Side-chain chemistry in a minibinder for a DUF309 protein

A lone tryptophan stands out in the binding site of this target, a DUF309 domain-containing protein from Halobacteria. It belongs to a mostly helical surface that mixes histidines, acidic residues and aliphatic side chains.

The target sequence: MHDQLRAGAAVYNDGHYHAAHDAWEEHWLDLESGTDDEQLLHGLIQLSGAVFHAHRGNWQGTVGLADSARGYLDGLPATYRGVALASLRDYLASLSADPELIERRSPVRIEHDGVTPTLDSLDVAETGIAAVTLAQEFGYDEGPIERARTYARRDLEDGDDDSRFISLLFDFVREEKHRGIVYQRLSEHAGKRQAREEDVEGLFSDLE

The starting design, a 72-residue minibinder: MKKETQEEVEELAEEIIEESGGDPEKAKEIVEEAVKELTLASALMLAKEMLFSGLGVDIYDLIRKAKEEREQ

This is the structural model for those sequences.
Amino acid sequence: MHDQLRAGAAVYNDGHYHAAHDAWEEHWLDLESGTDDEQLLHGLIQLSGAVFHAHRGNWQGTVGLADSARGYLDGLPATYRGVALASLRDYLASLSADPELIERRSPVRIEHDGVTPTLDSLDVAETGIAAVTLAQEFGYDEGPIERARTYARRDLEDGDDDSRFISLLFDFVREEKHRGIVYQRLSEHAGKRQAREEDVEGLFSDLE
Amino acid sequence: MKKETQEEVEELAEEIIEESGGDPEKAKEIVEEAVKELTLASALMLAKEMLFSGLGVDIYDLIRKAKEEREQ
Repeated sequence: MHDQLRAGAAVYNDGHYHAAHDAWEEHWLDLESGTDDEQLLHGLIQLSGAVFHAHRGNWQGTVGLADSARGYLDGLPATYRGVALASLRDYLASLSADPELIERRSPVRIEHDGVTPTLDSLDVAETGIAAVTLAQEFGYDEGPIERARTYARRDLEDGDDDSRFISLLFDFVREEKHRGIVYQRLSEHAGKRQAREEDVEGLFSDLE
Repeated sequence: MKKETQEEVEELAEEIIEESGGDPEKAKEIVEEAVKELTLASALMLAKEMLFSGLGVDIYDLIRKAKEEREQ
């Protein structure tokens, strides 16, 4: 949950509200209904939806989603799982009362452990989550990115901190200018490694 | 239950919005019935489409309710 929470917060704080909800939604479904963790992620998903619609001038949708988000967050402490909720609840109340506020002030940012997470502040695991959630928004297929994320995780666990998957994932998330070339390299390396692993797997199946 | 493609979910969301006449509460009623015919994966795709559609409706509670009912 920590990694999804920070990755989604960084994506949201960078202005990618549609993408941010993807980072939280996968974990949210597996949580027990009515728990504080379920309420937190549900509220953050609805916050991202409210801000998304506010930017698009959908005032009715903005008010409805802001009220929904408040409902999920109101039962939580002022800080929960390191997330500062008081500022989010205050913003959602203001947005519900006056959705055109979006035209006058930047949306509230999500703070975690006293700082505002950004894409540049994420670790390897969090960057992998952000890369997958941002792939479609950047115009790329998620499949190669998800494979690269898996290989980066395995390489890190094996002590290979210099893995090409790790460095390319950071570049994909952080380096707008070269993202197309970085994606090509990620996809190429992921495909080659997948082919090697499938050849080994097929050999073991034949020996059975 | 039905497993839907992304395109089929997008079409279903459009039909729900049209049938609801743009009323969020009516849309939720229609979604609650539609979810009974969907896999949880397709229902979650629908929830995303309803959230970011022109209507902007939170149906995530209905998805969780359906999940709990199927597990009992």

All structures and outcomes here are model predictions, and none has been tested by experiment. The binder meets the target through helix 3, helix 4 and the loop between them, with helix 4 lying against that tryptophan, target W28. Each trial mutates the current lead, the best design so far, and is compared with it.

1. Computed against the starting design, L44I is about flat for binding. L44, on binder helix 3, rests against target E25 and L29, while isoleucine reaches only L29. Both side chains are hydrophobic and equal in size, which may be why the different branching matters so little. The starting design remains the current lead.

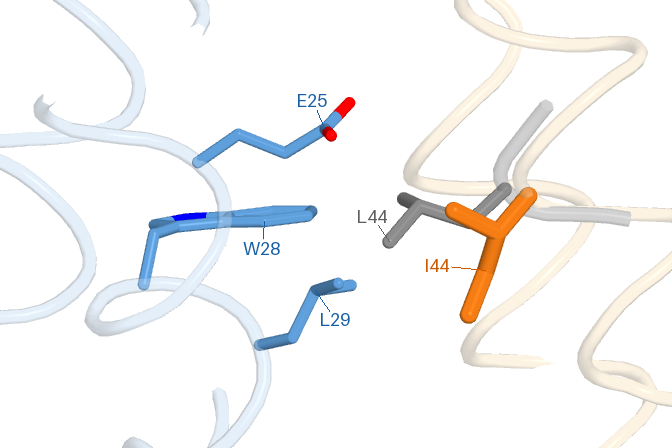
Close-up of L44I with target E25, W28 and L29, showing the old side chain in gray, the new one in orange and target residues in blue. These views use one predicted model apiece and draw its polar contacts as dashes; a bond that most other predictions lack is treated as absent in the text.

2. For binding to the target, D58L is predicted to be very harmful. D58, in the binder loop, hydrogen-bonds to target H42 and Q46. With leucine there, the binder cannot be placed reliably on the target. Leucine resembles aspartate in shape but has no side-chain oxygens, so the likely cause is the loss of those bonds. D58 stays.

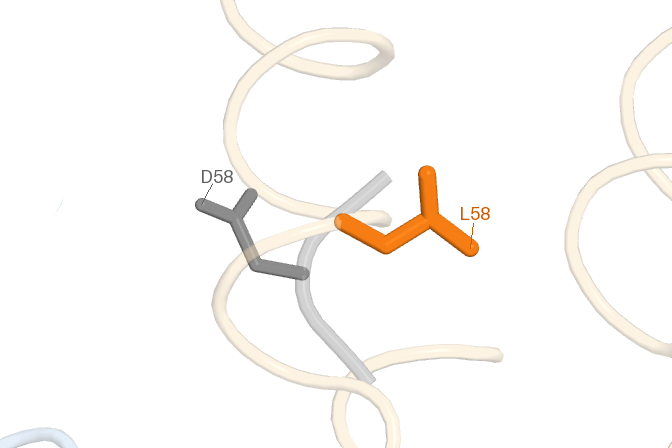
Close-up of D58L, with the previous binder superimposed on the new pose.

3. The change is L40I, and its modelled effect is a tighter hold on the target. L40, on binder helix 3, makes no consistent contact, whereas isoleucine just grazes target L29. A little hydrophobic packing may help, although so light a touch does not fully explain the gain. L40I is carried forward.

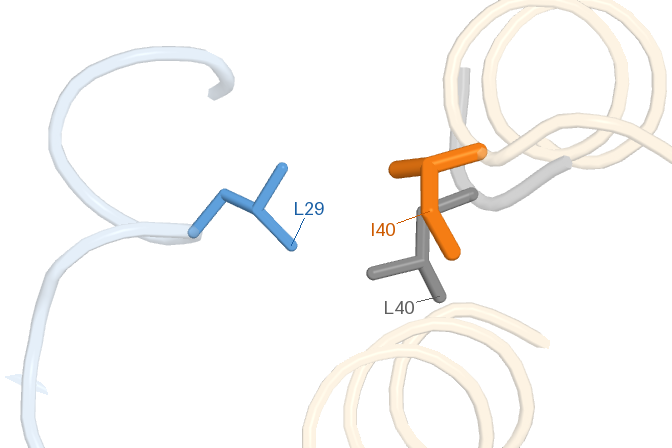
Close-up of L40I with target L29.

4. Here is what D58T does to this binder: it sharply lowers predicted affinity. Binder D58 lies against target H42 and Q46 and hydrogen-bonds to both. Threonine keeps its contacts with Q46 but loses H42. Taken with the leucine result, this suggests that polarity alone is insufficient, and that the site needs the charge or geometry of a carboxylate. The mutation is dropped.

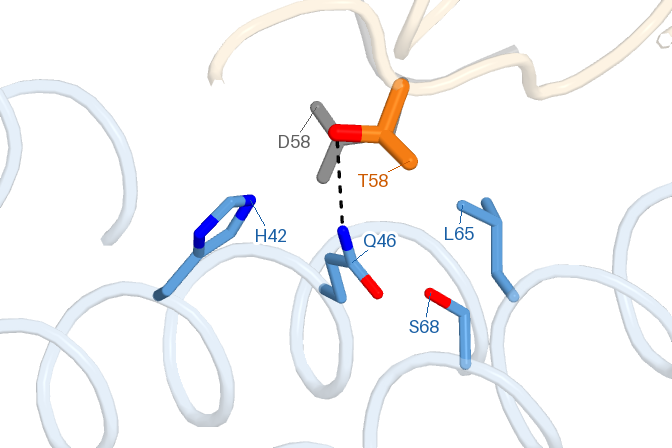
Close-up of D58T with target H42, Q46, L65 and S68.

5. With E19K+G54E, predicted binding suffers greatly. E19, on binder helix 1, has no lasting contact with the target, while G54 in the binder loop makes a backbone hydrogen bond to target N58. The variant yields no dependable bound structure. Glycine allows backbone angles that glutamate adopts poorly, making G54E the likelier culprit, but this trial does not separate the mutations. Neither is kept.

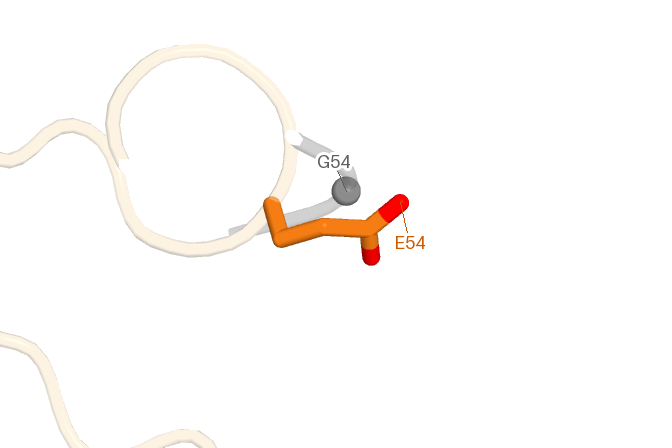
Close-up of G54E, with the previous binder superimposed on the new pose.

6. Computed against the current lead, K48Y+Y60K is strongly negative for binding. K48, on binder helix 3, touches target H21 and forms a salt bridge with target D22. Y60, on binder helix 4, hydrogen-bonds to target H21 and E25 and nestles against E25, W28 and I45. The variant has no convincing placement on the target. Lysine is probably a poor substitute for tyrosine's ring and hydroxyl, though either mutation could contribute. Both are dropped.

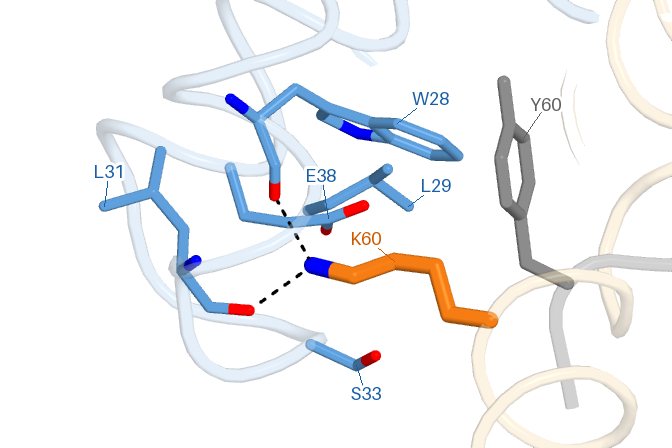
Close-up of Y60K with target W28, L29, L31, S33 and E38, with the previous binder superimposed on the new pose.

7. For binding to the target, F52V is very harmful in the model. Binder F52, on helix 3, sits among the rings of target H18, H21 and F52, and valine reaches only H18. Elsewhere, binder L51 loses target L65, and binder D58 stops packing against target H42. New hydrogen bonds from D58 to target S68 and Y72 do not compensate. Valine appears too small for this aromatic cluster, and phenylalanine stays.

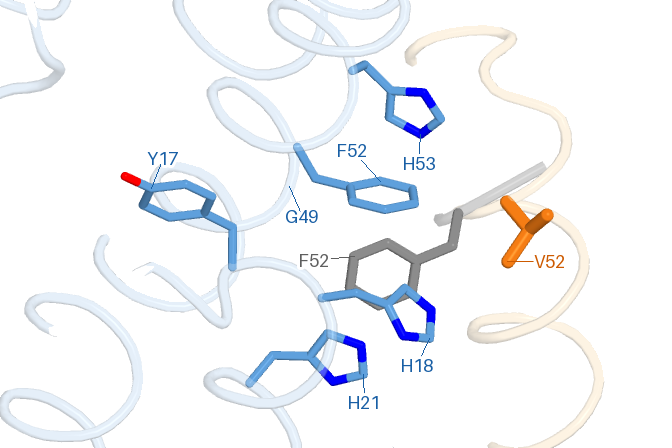
Close-up of binder F52V with target Y17, H18, H21, G49, F52 and H53.

8. The change is F52Q, and the predicted hold on the target is much looser. Glutamine is longer than valine, yet it too retains only target H18, giving up target H21 and F52. Binder D58 again loses its packing against target H42. Since both a small hydrophobe and a longer polar side chain fall short, the broad aromatic face seems to be what matters. The current lead is unchanged.

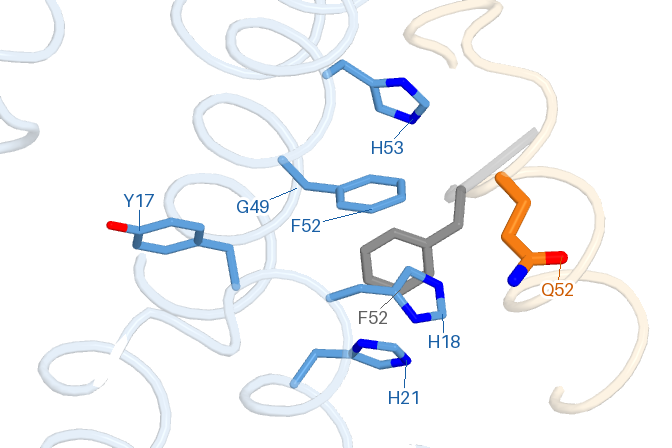
Close-up of binder F52Q with target Y17, H18, H21, G49, F52 and H53.

9. Here is what R64K does to this binder: it raises computed affinity. R64, on binder helix 4, hydrogen-bonds to the backbone of target W28 and L31 and forms a salt bridge with target E38. Lysine gives up the salt bridge, keeps the backbone bonds and adds another to target L29. Its compact ammonium group may fit better among the carbonyls exposed where the target helix ends. R64K joins L40I in the current lead.

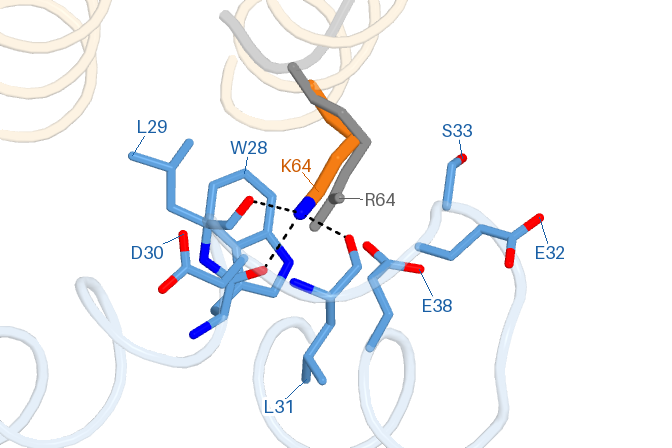
Close-up of R64K with target W28 through S33 and E38.

10. In the case of L51G+K64R, modelled binding suffers badly. On binder helix 3, glycine preserves the backbone hydrogen bond from position 51 to target H53 but loses leucine's contact with target L65. Binder S53 also loses its bond to target H53. Arginine at binder position 64 trades the target L29 backbone bond for the E38 salt bridge. That reversal of trial 9 probably explains part of the drop, and glycine may add to it by removing packing and loosening the helix. Neither mutation is kept.

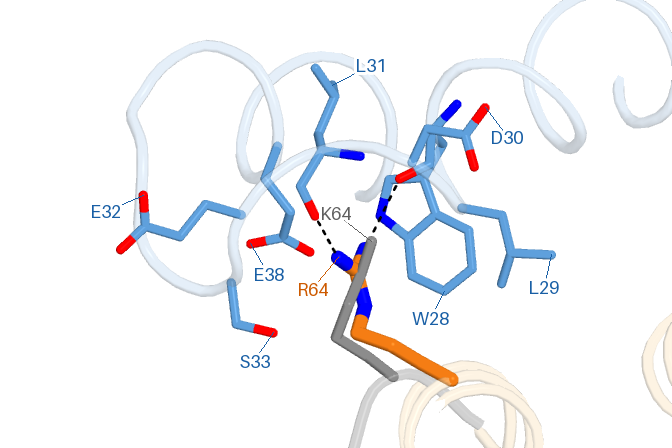
Close-up of K64R with target W28 through S33 and E38.

11. Computed against the current lead, V57F is strongly negative for binding. V57, in the binder loop, has no regular partner on the target, and phenylalanine merely brushes target L65. Its neighbours shift: binder S53 loses its backbone bond to target H53, binder D58 exchanges packing against target Q46 for Y72, and binder L51 picks up target H21. The bulky ring may distort the loop. V57 stays.

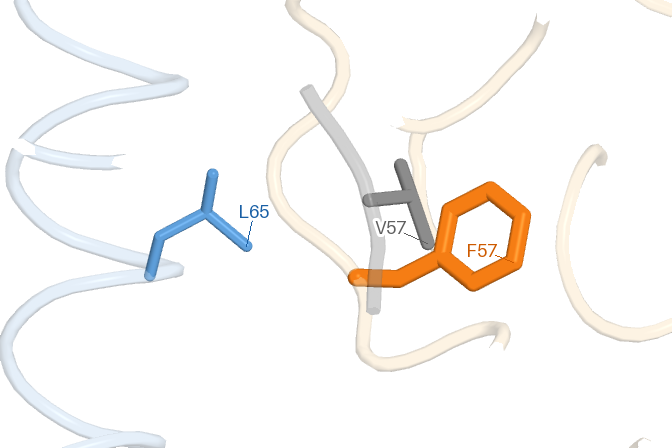
Close-up of V57F with target L65.

12. For binding to the target, K48E is predicted to be largely inconsequential. On binder helix 3, glutamate replaces the salt bridge to target D22 with a close pairing of negative charges. However, it still leans on target H21 and gains packing and a hydrogen bond with target H18. These effects may cancel, or the salt bridge may be worth little. This tolerance also points to Y60K as the likelier problem in trial 6. The current lead keeps K48.

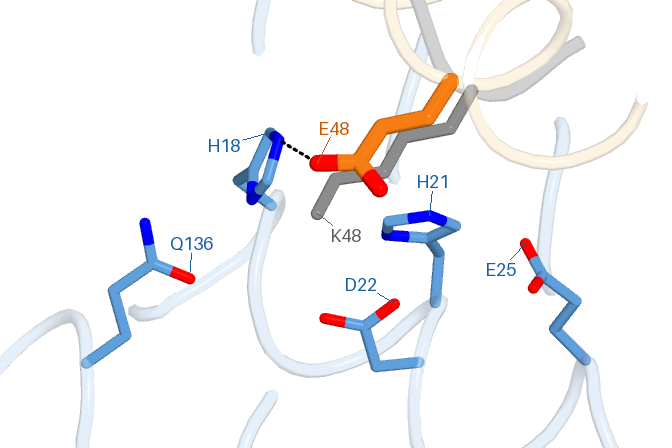
Close-up of K48E with target H18, H21, D22, E25 and Q136.

13. The change is G56N, and the computed hold on the target is far looser. G56, in the binder loop, skims target H53, N58, G61 and L65. Asparagine presses against target H53 and G61 and hydrogen-bonds to the G61 backbone, while binder K48 and Y60 also gain packing. These added contacts do not explain the loss. Possibly a side chain crowds this close approach or strains the loop. G56 stays.

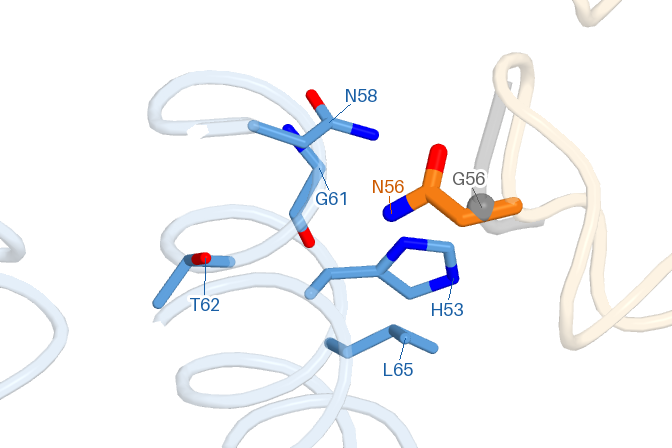
Close-up of G56N with target H53, N58, G61, T62 and L65.

14. Here is what K67G does to this binder: it lowers expected affinity. K67, on binder helix 4, lies against target L29, and glycine loses that contact. Lysine's methylene groups can serve as a hydrophobic surface, so lost packing is a plausible cause, as is glycine's low helix propensity. The mutation is dropped.

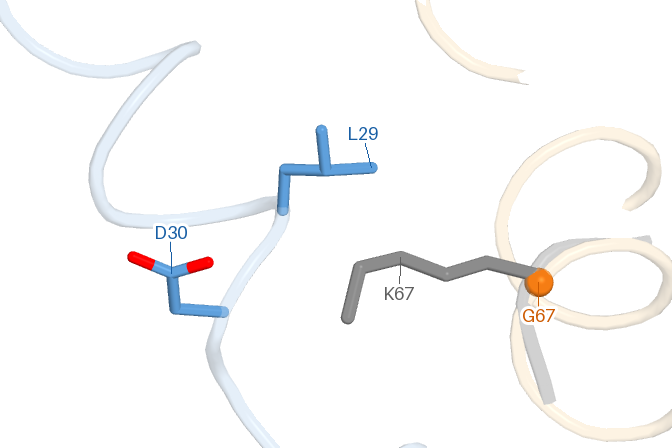
Close-up of K67G with target L29 and D30.

15. With E19K+L51M, predicted binding improves. Position 19, on binder helix 1, makes no consistent target contact before or after. On binder helix 3, M51 retains the backbone bond to target H53 and the contact with L65, and extends to target H21 and I45. Binder D58 also gains packing against target S68. Methionine's flexible reach is the likelier source of the gain, although neither mutation is tested alone. That E19K is tolerated here strengthens the case against G54E in trial 5. Both E19K and L51M are carried forward.

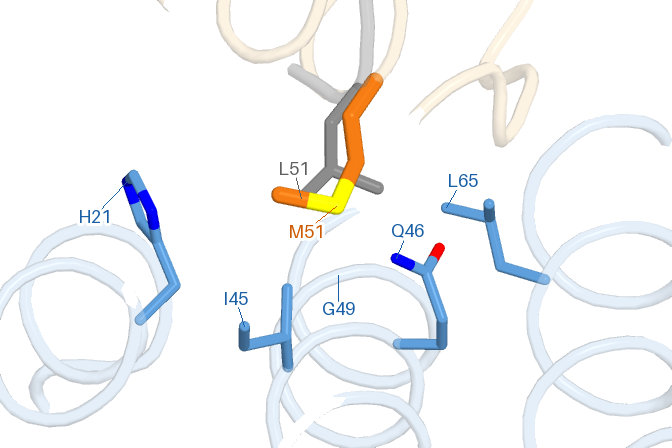
Close-up of L51M with target H21, I45, Q46, G49 and L65.

The best design overall is E19K+L40I+L51M+R64K. It is predicted to bind far better than the starting design, and its interface is modelled with confidence.

Its sequence: MKKETQEEVEELAEEIIEKSGGDPEKAKEIVEEAVKELTIASALMLAKEMMFSGLGVDIYDLIKKAKEEREQ

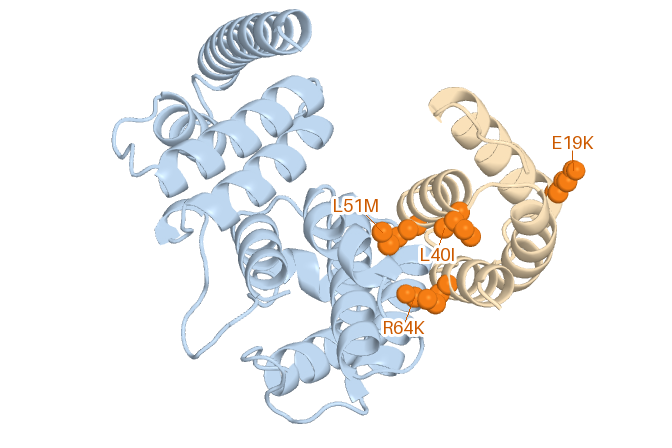
The whole final complex, with the target in pale blue, the binder in pale orange and the side chains that differ from the start as orange spheres.

On binder helix 3, the predictions favor an aromatic ring at position 52, facing target H18, H21 and F52. They also favor isoleucine at binder position 40, beside target L29, and probably a long, flexible hydrophobe at 51, spanning target H21, I45 and L65. Other binder positions are more forgiving: 44 accepts leucine or isoleucine, and 48 accepts lysine or glutamate.

In the binder loop, they favor aspartate at 58, which in the best design hydrogen-bonds to target H42, Q46, S68 and Y72. The loop also grips target H53 and N58 through its backbone, and does best with glycine at 56, valine at 57 and probably glycine at 54. On binder helix 4, they favor lysine at 64 for the backbone of target W28, L29 and L31, a side chain at 67 long enough to reach target L29, and probably tyrosine at 60 against target E25, W28 and I45.

The binder changes to avoid, according to these predictions, are losing the ring at 52 or the carboxylate at 58, adding bulk to the loop, and cutting helical contact residues down to glycine.